# Nanobody variants against holo-[acyl-carrier-protein] synthase

Target, holo-[acyl-carrier-protein] synthase from Chloroflexota: MSTQDRPLLFTPLIRQPGEPIPDWIFGPTGVAGLPAPLTPPQGVNVAVGIDIIEVERIRNVFEKHGERFLKRIYTDNEIAQCRGKAARLAGRFAAKEAISKALGTGIHGVKWREMEVVQLASGRPSVRLHGVAMLRAKQLGLSAFDVSIADLAQFSIAIAVAIQTSQKENE

Starting nanobody: QLQLVESGGGLVQAGGSMRLSCAASGFDDNNYAGWHRQAPGKQRELVAKILFALTDYDDSVKGRFTISRDNTKNTVYLQMNSLKVEDTAVYYCAAEEYDDDYTETYWGQGTQVTVSS

Folding the sequences together gives this model.
């Protein structure tokens, strides 16, 4: 029996619609008229990554290398969801870079395809980690991982946020 | 199986320039390549990476370092300009050979870069 299929320890934590958000993420009350700032509890840290890329750079690489480029960087699901649109490809590329920065590794430890951006039915992006990326997230004690992508005509920006809980609580 | 041959490195004065090279037979645009560095007592960190002419850099070297590739020579370069004492480290070339079901990562032996004030 292989340990690489350990269910909950290797699967990224993706909050589903309807799952309660822990009180410590939003706090009980905000400043009047504004959302409350996030205040992590004792023993909780946040890992952040950000990336920006010019859509034209992605378009040029895709035009030059075609499917070789797509299969090297994106999962089959991501390819299908992007439908060859350079802006969509650029957004997911920026997200993968942001995720890798939040994981604190170069791509040698984590492959681009292991950091999958999943488009939910709502249109909201979410993160699924596979293989080495998932193992790295476990090694860091990450309990949640999320991403936000903004696209403009000329470039895409992505932010990745991961929540690290105390290793004592995890083992 | 890629065998990486690193060259370059050595002693350079702060503000100076140096170019590292990493060669392997069959090295082309489909091969990821990257440069990492490790200063004494620190973790190895990514410095620069390239795949299909897409490049990215650690914030600490952005604007000073340039990664590039020459497919006719099967070589990846790291041009390091405006060197600082804090750039002193062992620099490692890393490369990835892609297969449909399988990806192998290969590392060079490392080359010392020492920046003196």
């Amino acid at each position: 029996m292989s340990t690489q299929d350990r269910p909950l320890l290797f699967t990224p934590l993706i909050r589903q619609p309807g799952e309660p958000i822990p009180d410590w993420i939003f706090g009980p009350t905000g400043v009047a008229g504004l959302p409350a700032p996030l205040t992590p509890p004792q023993g909780v840290n946040v890992a952040v990554g950000i990336d920006i890329i010019e859509v034209e750079r992605i378009r040029n690489v895709f035009e030059k290398h075609g499917e070789r480029f797509l299969k090297r960087i994106y999962t089959d699901n991501e390819i299908a969801q992007c439908r060859g649109k350079a802006a969509r490809l650029a957004g997911r590329f920026a997200a993968k870079e942001a995720i890798s920065k939040a994981l604190g590794t170069g791509i040698h430890g984590v492959k681009w395809r292991e950091m999958e951006v999943v488009q939910l039915a709502s249109g909201r992006p979410s993160v699924r980690l596979h293989g080495v990326a998932m193992l790295r997230a476990k090694q860091l004690g990450l309990s949640a991982f999320d991403v936000s992508i903004a696209d403009l005509a000329q470039f895409s920006i992505a932010i990745a946020v991961a929540i690290q809980t105390s290793q004592k609580e995890n083992e | 199986q890629l065998q990486l041959v690193e060259s370059g490195g050595g002693l350079v004065q702060a503000g100076g320039s140096m170019r590292l090279s990493c060669a392997a037979s069959g090295f082309d645009d489909n091969n990821y390549a990257g440069w990492h560095r490790q200063a004494p007592g620190k973790q190895r960190e990514l410095v620069a990476k390239i795949l299909f002419a897409l490049t990215d850099y650690d914030d600490s070297v952005k604007g000073r370092f340039t990664i590039s590739r020459d497919n006719t020579k099967n070589t990846v370069y790291l041009q390091m300009n405006s060197l600082k004492v804090e750039d002193t480290a062992v620099y490692y070339c890393a490369a990835e050979e892609y297969d449909d079901d399988y990806t192998e990562t290969y590392w060079g032996q490392g080359t010392q870069v020492t920046v003196s004030s």

The site is largely helical. Target residues Ile58, Val61, Phe69, Ile73, Phe93 and Trp112, with Ile107 from a loop, provide a hydrophobic surface. The target's charges here are mostly positive (Arg57, Lys64, Arg68, Arg72 and Lys111), with Glu97 an acidic exception. The nanobody engages this site with all three complementarity-determining regions (CDRs) and some framework residues.

Numbering runs sequentially along each chain and follows no antibody scheme. Nothing here is measured: the structures are predicted, and every effect on binding is a computed judgement of the modelled interface. Each design is made from, and compared with, the best so far, called the parent.

## 1. Leucine 51 to asparagine, tyrosine 98 to isoleucine

Together these swaps are predicted to be strongly deleterious. In the parent, Leu51 in CDR2 rests against target Arg72, Ile73 and Trp112, and Tyr98 in CDR3 also leans on that arginine. The variant cannot be placed reliably, so its contacts are unknown. A polar amide may be costly among hydrophobic neighbours, but the two swaps cannot be separated.

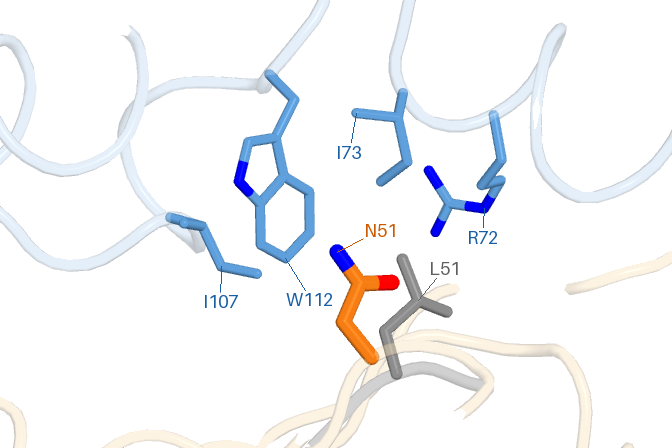
Leucine 51 to asparagine, overlaid on the parent's pose, with the old side chain gray, the new one orange, and target Arg72, Ile73, Ile107 and Trp112 blue. Here and below, any dashes link polar atoms that lie close in one sampled model; the text goes by what most predictions agree on, which may be fewer bonds.

## 2. Glutamate 96 to aspartate

This CDR3 swap is predicted to be neutral, and the parent stays. Both acids form a salt bridge with target Arg72, which suggests that the flexible arginine can accommodate a partner one methylene shorter.

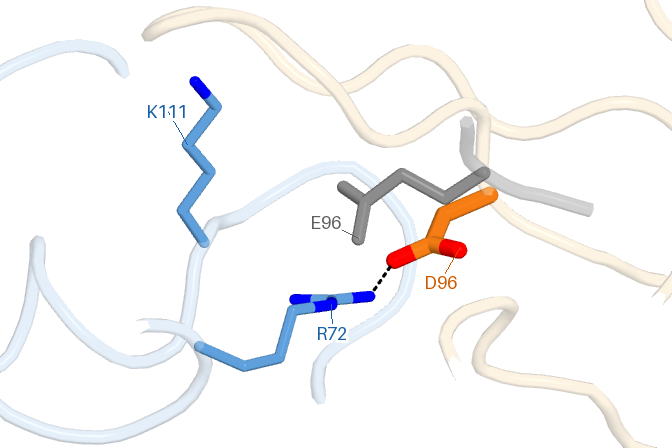
Glutamate 96 to aspartate, beside target Arg72 and Lys111.

## 3. Tyrosine 32 to threonine, phenylalanine 52 to glutamine

Predicted affinity falls sharply with this pair. The parent's Tyr32, in CDR1, contacts target Ile107 and Trp112, while its Phe52, in CDR2, sits among target Val61, His65, Phe69 and Arg72. No dependable model of the new complex emerges. Lost nonpolar packing is a plausible cause, though either position could be responsible.

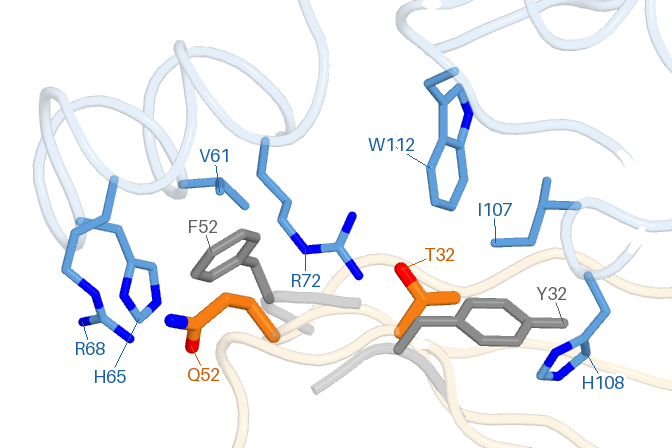
Tyrosine 32 to threonine and phenylalanine 52 to glutamine, overlaid on the parent's pose near target Val61, His65, Arg72, Ile107 and Trp112.

## 4. Tyrosine 32 to phenylalanine, phenylalanine 52 to threonine

These swaps are predicted to diminish binding greatly, and the binder's placement is again uncertain. Phe32 keeps the ring that meets target Ile107 and Trp112 in the parent, whereas Thr52 is much smaller and more polar than the side chain lying against target Val61 and Phe69. Chemistry makes position 52 the likelier cause, but the design does not isolate it.

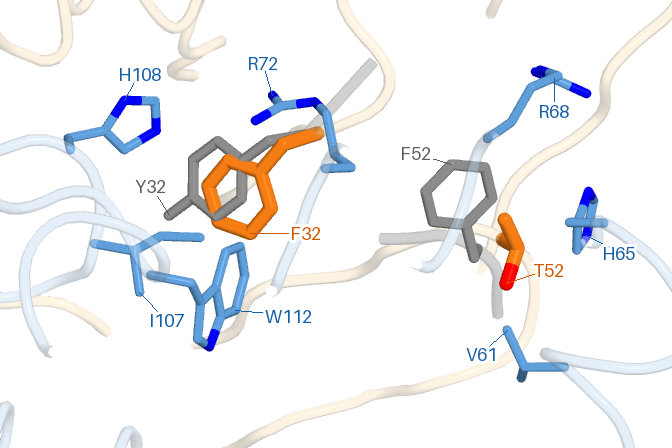
Tyrosine 32 to phenylalanine and phenylalanine 52 to threonine, overlaid on the parent's pose near target Val61, His65, Arg72, Ile107 and Trp112.

## 5. Aspartate 56 to serine

The swap is predicted to be beneficial, and this design becomes the parent. Asp56 in CDR2 holds a negative charge close to two target acids, Asp51 and Glu97. Serine is uncharged and hydrogen bonds to Glu97, so a repulsion probably gives way to an attraction. The pose also shifts, bringing binder Lys62 near target Lys101, a like-charge pairing that does not cancel the gain.

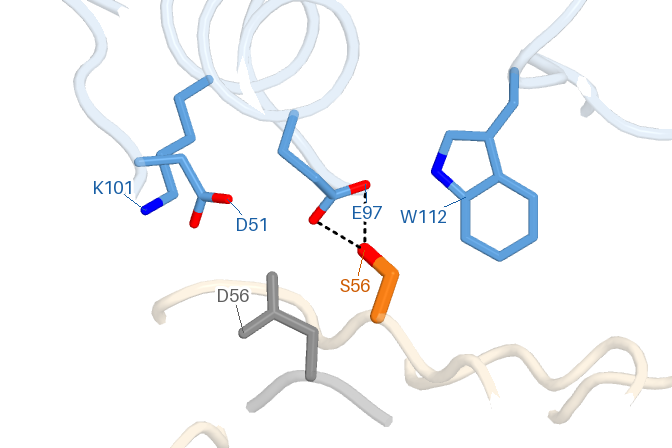
Aspartate 56 to serine, with target Asp51, Glu97, Lys101 and Trp112.

## 6. Leucine 54 to phenylalanine

Predicted affinity falls, so leucine stays. Leu54 in CDR2 nestles among target Arg57, Ile58, Val61, Phe69 and Phe93. Phenylalanine keeps the hydrophobic partners but loses Arg57, and the binder shifts. Its Lys49 gains a hydrogen bond to the backbone of target Ile107, while its Ser56 loses the bond to target Glu97. The ring may be too bulky to fit without disturbing the rest of CDR2.

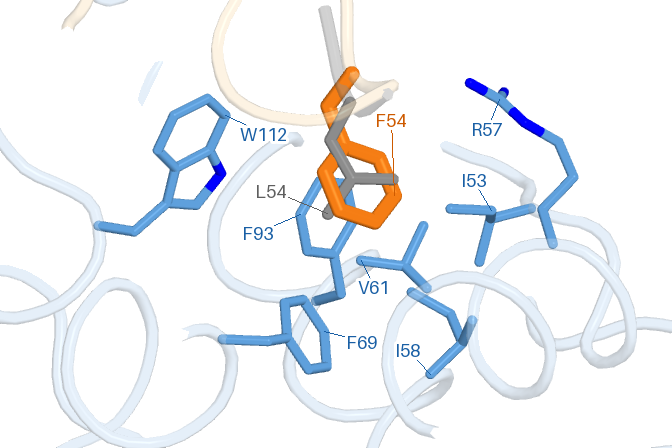
Leucine 54 to phenylalanine, among target Arg57, Ile58, Val61, Phe69 and Phe93.

## 7. Aspartate 99 to serine, threonine 105 to valine

Predicted binding is essentially unchanged, and neither swap is kept. These CDR3 positions make no stable contact with the target in either the parent or the variant, which probably explains their tolerance.

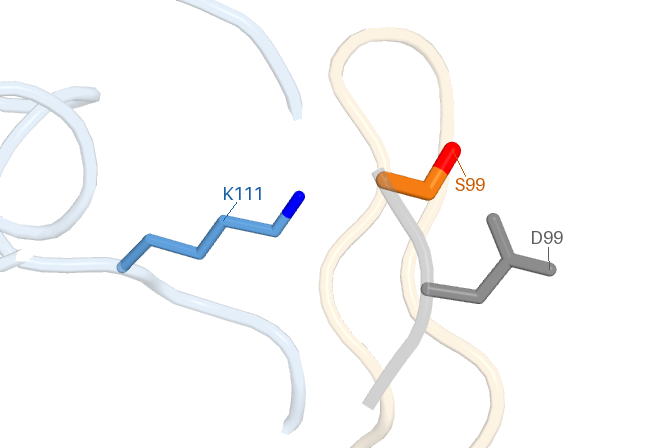
Aspartate 99 to serine near target Lys111, with the parent overlaid on the new pose.

## 8. Phenylalanine 52 to leucine

This swap is predicted to be neutral, and the parent keeps Phe52. Leucine still touches target His65, Arg68 and Phe69 but no longer reaches Val61 or Arg72. Nearby, binder Leu54 exchanges target Ile58, Val61 and Phe69 for Trp112, and binder Lys62 gains a salt bridge with target Asp51. A sizeable aliphatic side chain seems able to stand in for the ring, perhaps helped by these adjustments.

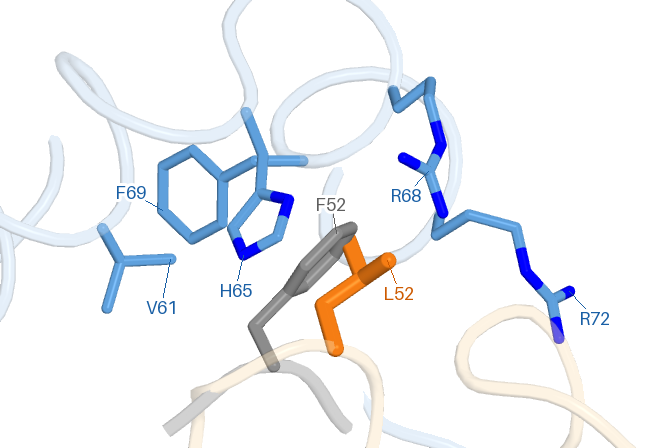
Phenylalanine 52 to leucine, with target Val61, His65, Arg68, Phe69 and Arg72.

## 9. Alanine 53 to glutamate, serine 56 to aspartate

Predicted affinity holds about level, so the pair is not carried forward. Ala53 in CDR2 only grazes target Arg57 and Val61, whereas glutamate forms a salt bridge with target Lys64 and a hydrogen bond to His65. In the shifted pose, binder Asp29 also pairs with target Arg68. Asp56, however, gives up serine's hydrogen bond and puts a negative charge back beside target Asp51 and Glu97. Given design 5, a gain at position 53 may be offsetting a loss at 56.

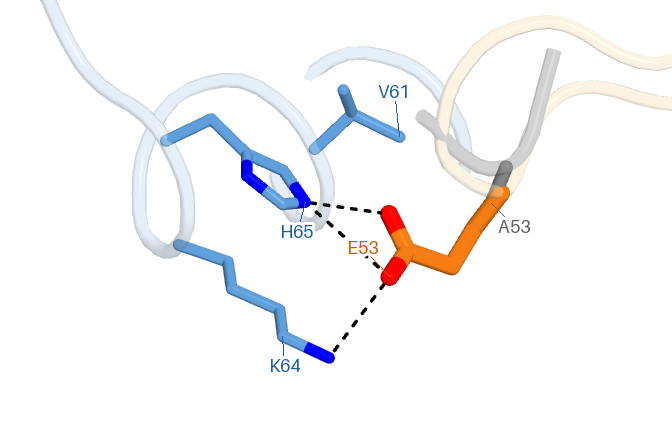
Alanine 53 to glutamate, beside target Val61, Lys64 and His65.

## 10. Aspartate 29 to alanine, phenylalanine 52 to leucine

The combination is predicted to be severely deleterious. The parent's Asp29, in CDR1, and Phe52 both lie against target His65, and the variant yields no trustworthy pose. Because Leu52 alone is neutral in design 8, the drop points to the loss of Asp29, at least alongside leucine. Trimming both side chains may leave too little support around His65, or the acid's charge may matter on this basic surface.

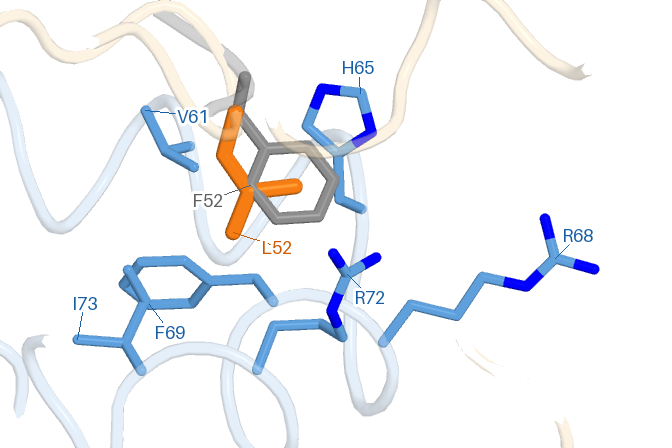
Phenylalanine 52 to leucine, overlaid on the parent's pose near target Val61, His65, Arg68, Phe69 and Arg72.

## 11. Leucine 51 to isoleucine, alanine 53 to glutamate

These swaps are predicted to boost binding, and both pass into the new parent. Ile51 meets the same target residues as leucine: Arg72, Ile73 and Trp112. Glu53 replaces alanine's glancing contacts with a salt bridge to target Lys64 and a hydrogen bond to His65, this time with binder Ser56 in place. The new polar contacts offer the readier explanation, although a better fit from isoleucine cannot be excluded.

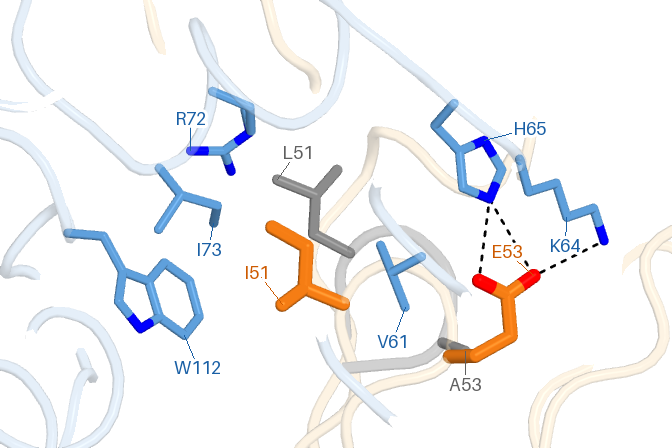
Leucine 51 to isoleucine and alanine 53 to glutamate, with target Lys64, His65, Arg72, Ile73 and Trp112.

## 12. Glutamate 53 to isoleucine

The swap is predicted to diminish binding, and glutamate stays. Isoleucine touches target Val61 and makes a backbone hydrogen bond to Arg57, but the links to Lys64 and His65 disappear. Binder Phe52 and Leu54 also lose contact with target Arg72 and Arg57, respectively, while binder Glu96 gains a salt bridge to target Lys111. Position 53 appears better served by charge pairing than by added hydrophobic bulk.

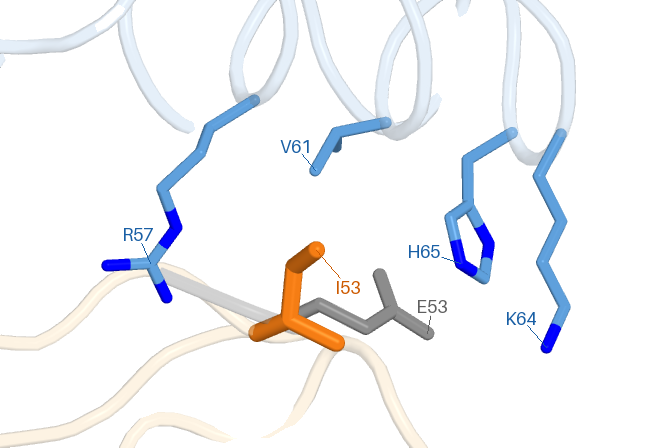
Glutamate 53 to isoleucine, beside target Arg57, Val61, Lys64 and His65.

## 13. Tyrosine 98 to phenylalanine, threonine 105 to proline

The predicted effect is neutral, and the parent stands. Phe98 rests on target Arg72 as tyrosine does, suggesting that the hydroxyl is dispensable. Thr105 only brushes target His108, and proline makes no lasting contact. New salt bridges from binder Asp29 to target Arg68 and from binder Glu96 to target Lys111 bring no evident net gain.

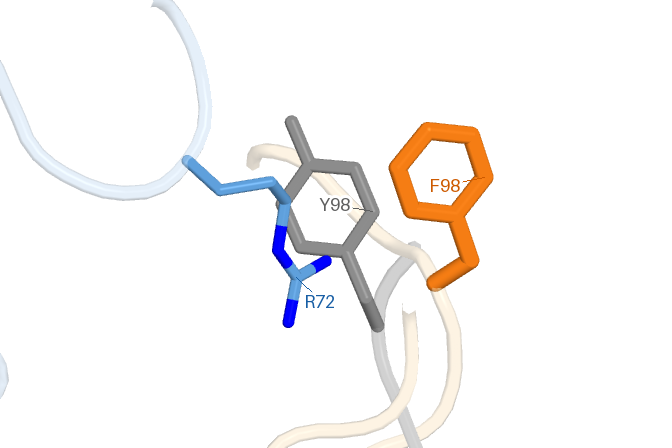
Tyrosine 98 to phenylalanine, next to target Arg72.

## 14. Leucine 54 to tyrosine

This swap is predicted to be deleterious and is dropped. Tyrosine keeps target Arg57 and Phe93 and reaches target Ile53, but it leaves Ile58, Val61 and Phe69. Binder Ile51 loses target Ile73, and the hydrogen bond from binder Ser56 to target Glu97 breaks, as it does in design 6. Both aromatic replacements thus suggest a pocket better matched to leucine's size and shape.

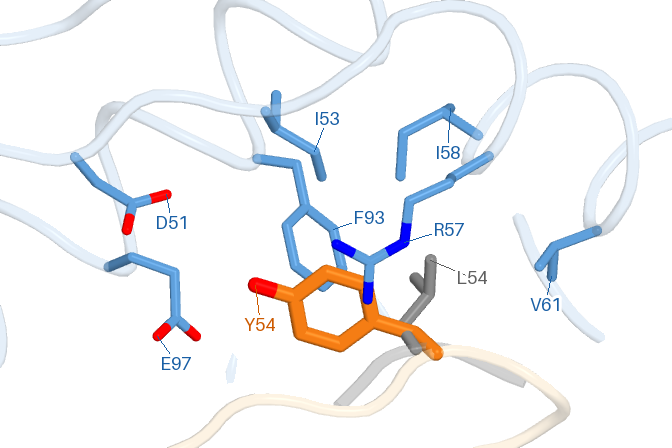
Leucine 54 to tyrosine, among target Ile53, Arg57, Ile58, Val61, Phe93 and Glu97.

## 15. Glutamate 53 to glycine, leucine 54 to lysine

Predicted affinity falls steeply, and the complex cannot be modelled with confidence. Glycine removes the side chain that engages target Lys64 and His65. Lysine puts a positive charge where leucine lies among hydrophobic residues and beside target Arg57. Either change could be costly, and their shares are unknown.

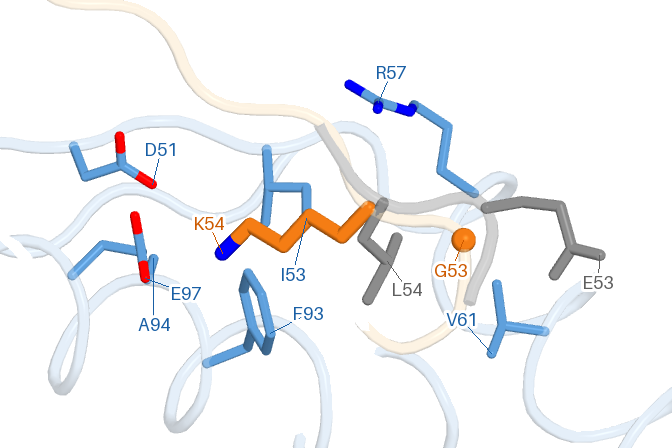
Glutamate 53 to glycine and leucine 54 to lysine, overlaid on the parent's pose near target Ile53, Arg57, Val61, Phe93 and Glu97.

## 16. Tyrosine 32 to glutamate

Predicted affinity rises, and the swap is kept. Glu32 retains tyrosine's contacts with target Ile107 and Trp112 and adds a hydrogen bond to Trp112. Binder Asn30 also settles against target Arg72. The glutamate's methylenes probably supply enough packing while its carboxylate accepts a bond from the indole NH, so a ring appears unnecessary here.

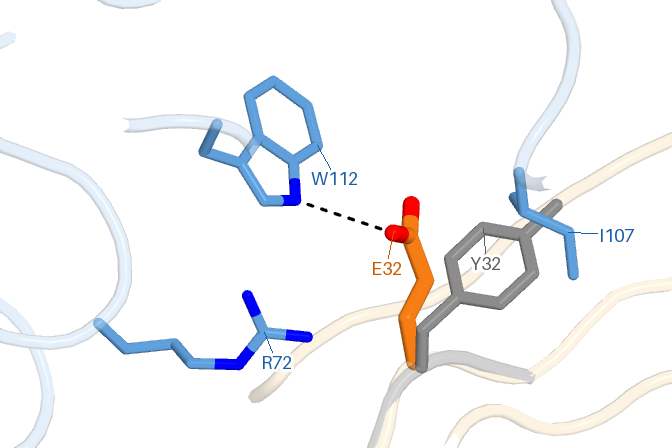
Tyrosine 32 to glutamate near target Arg72, Ile107 and Trp112, with the parent overlaid on the new pose.

## The final design

The best overall is design 16: QLQLVESGGGLVQAGGSMRLSCAASGFDDNNEAGWHRQAPGKQRELVAKIIFELTSYDDSVKGRFTISRDNTKNTVYLQMNSLKVEDTAVYYCAAEEYDDDYTETYWGQGTQVTVSS

It carries four swaps: tyrosine 32 to glutamate, leucine 51 to isoleucine, alanine 53 to glutamate and aspartate 56 to serine. Its predicted binding is far better than that of the starting nanobody, and its interface is modelled with moderate confidence.

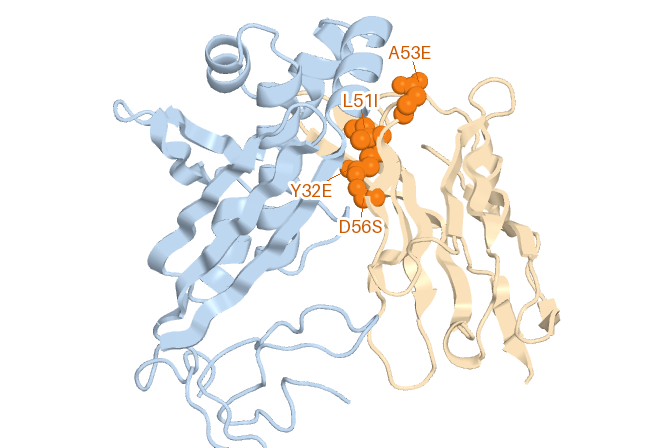
The whole final complex, with the target pale blue, the binder pale orange and the side chains that differ from the start as orange spheres.

## What this target wants from a binder

The predictions favor an interface centred on hydrophobic side chains in CDR2. Binder position 51 suits isoleucine or leucine against target Arg72 and Trp112. Position 52 suits phenylalanine against target His65 and Phe69, with leucine tolerated as a single swap. Position 54 prefers leucine to either aromatic tried in the pocket lined by target Ile58, Val61, Phe69 and Phe93.

Around that core, the favored polar residues match their immediate neighbours: binder Glu53 with target Lys64 and His65, binder Glu32 with target Trp112, and uncharged binder Ser56 with target Glu97. Asp29 in CDR1 is worth retaining. In CDR3, either acid at 96 and either tyrosine or phenylalanine at 98 can partner target Arg72, while positions 99 and 105 appear permissive.

The predictions argue against an acid at binder position 56, a bulky ring at 54, and trading Glu53 for isoleucine. Polar or charged residues at 51, 52 and 54 also look best avoided: every design containing one has far weaker predicted binding, although each also carries a second swap.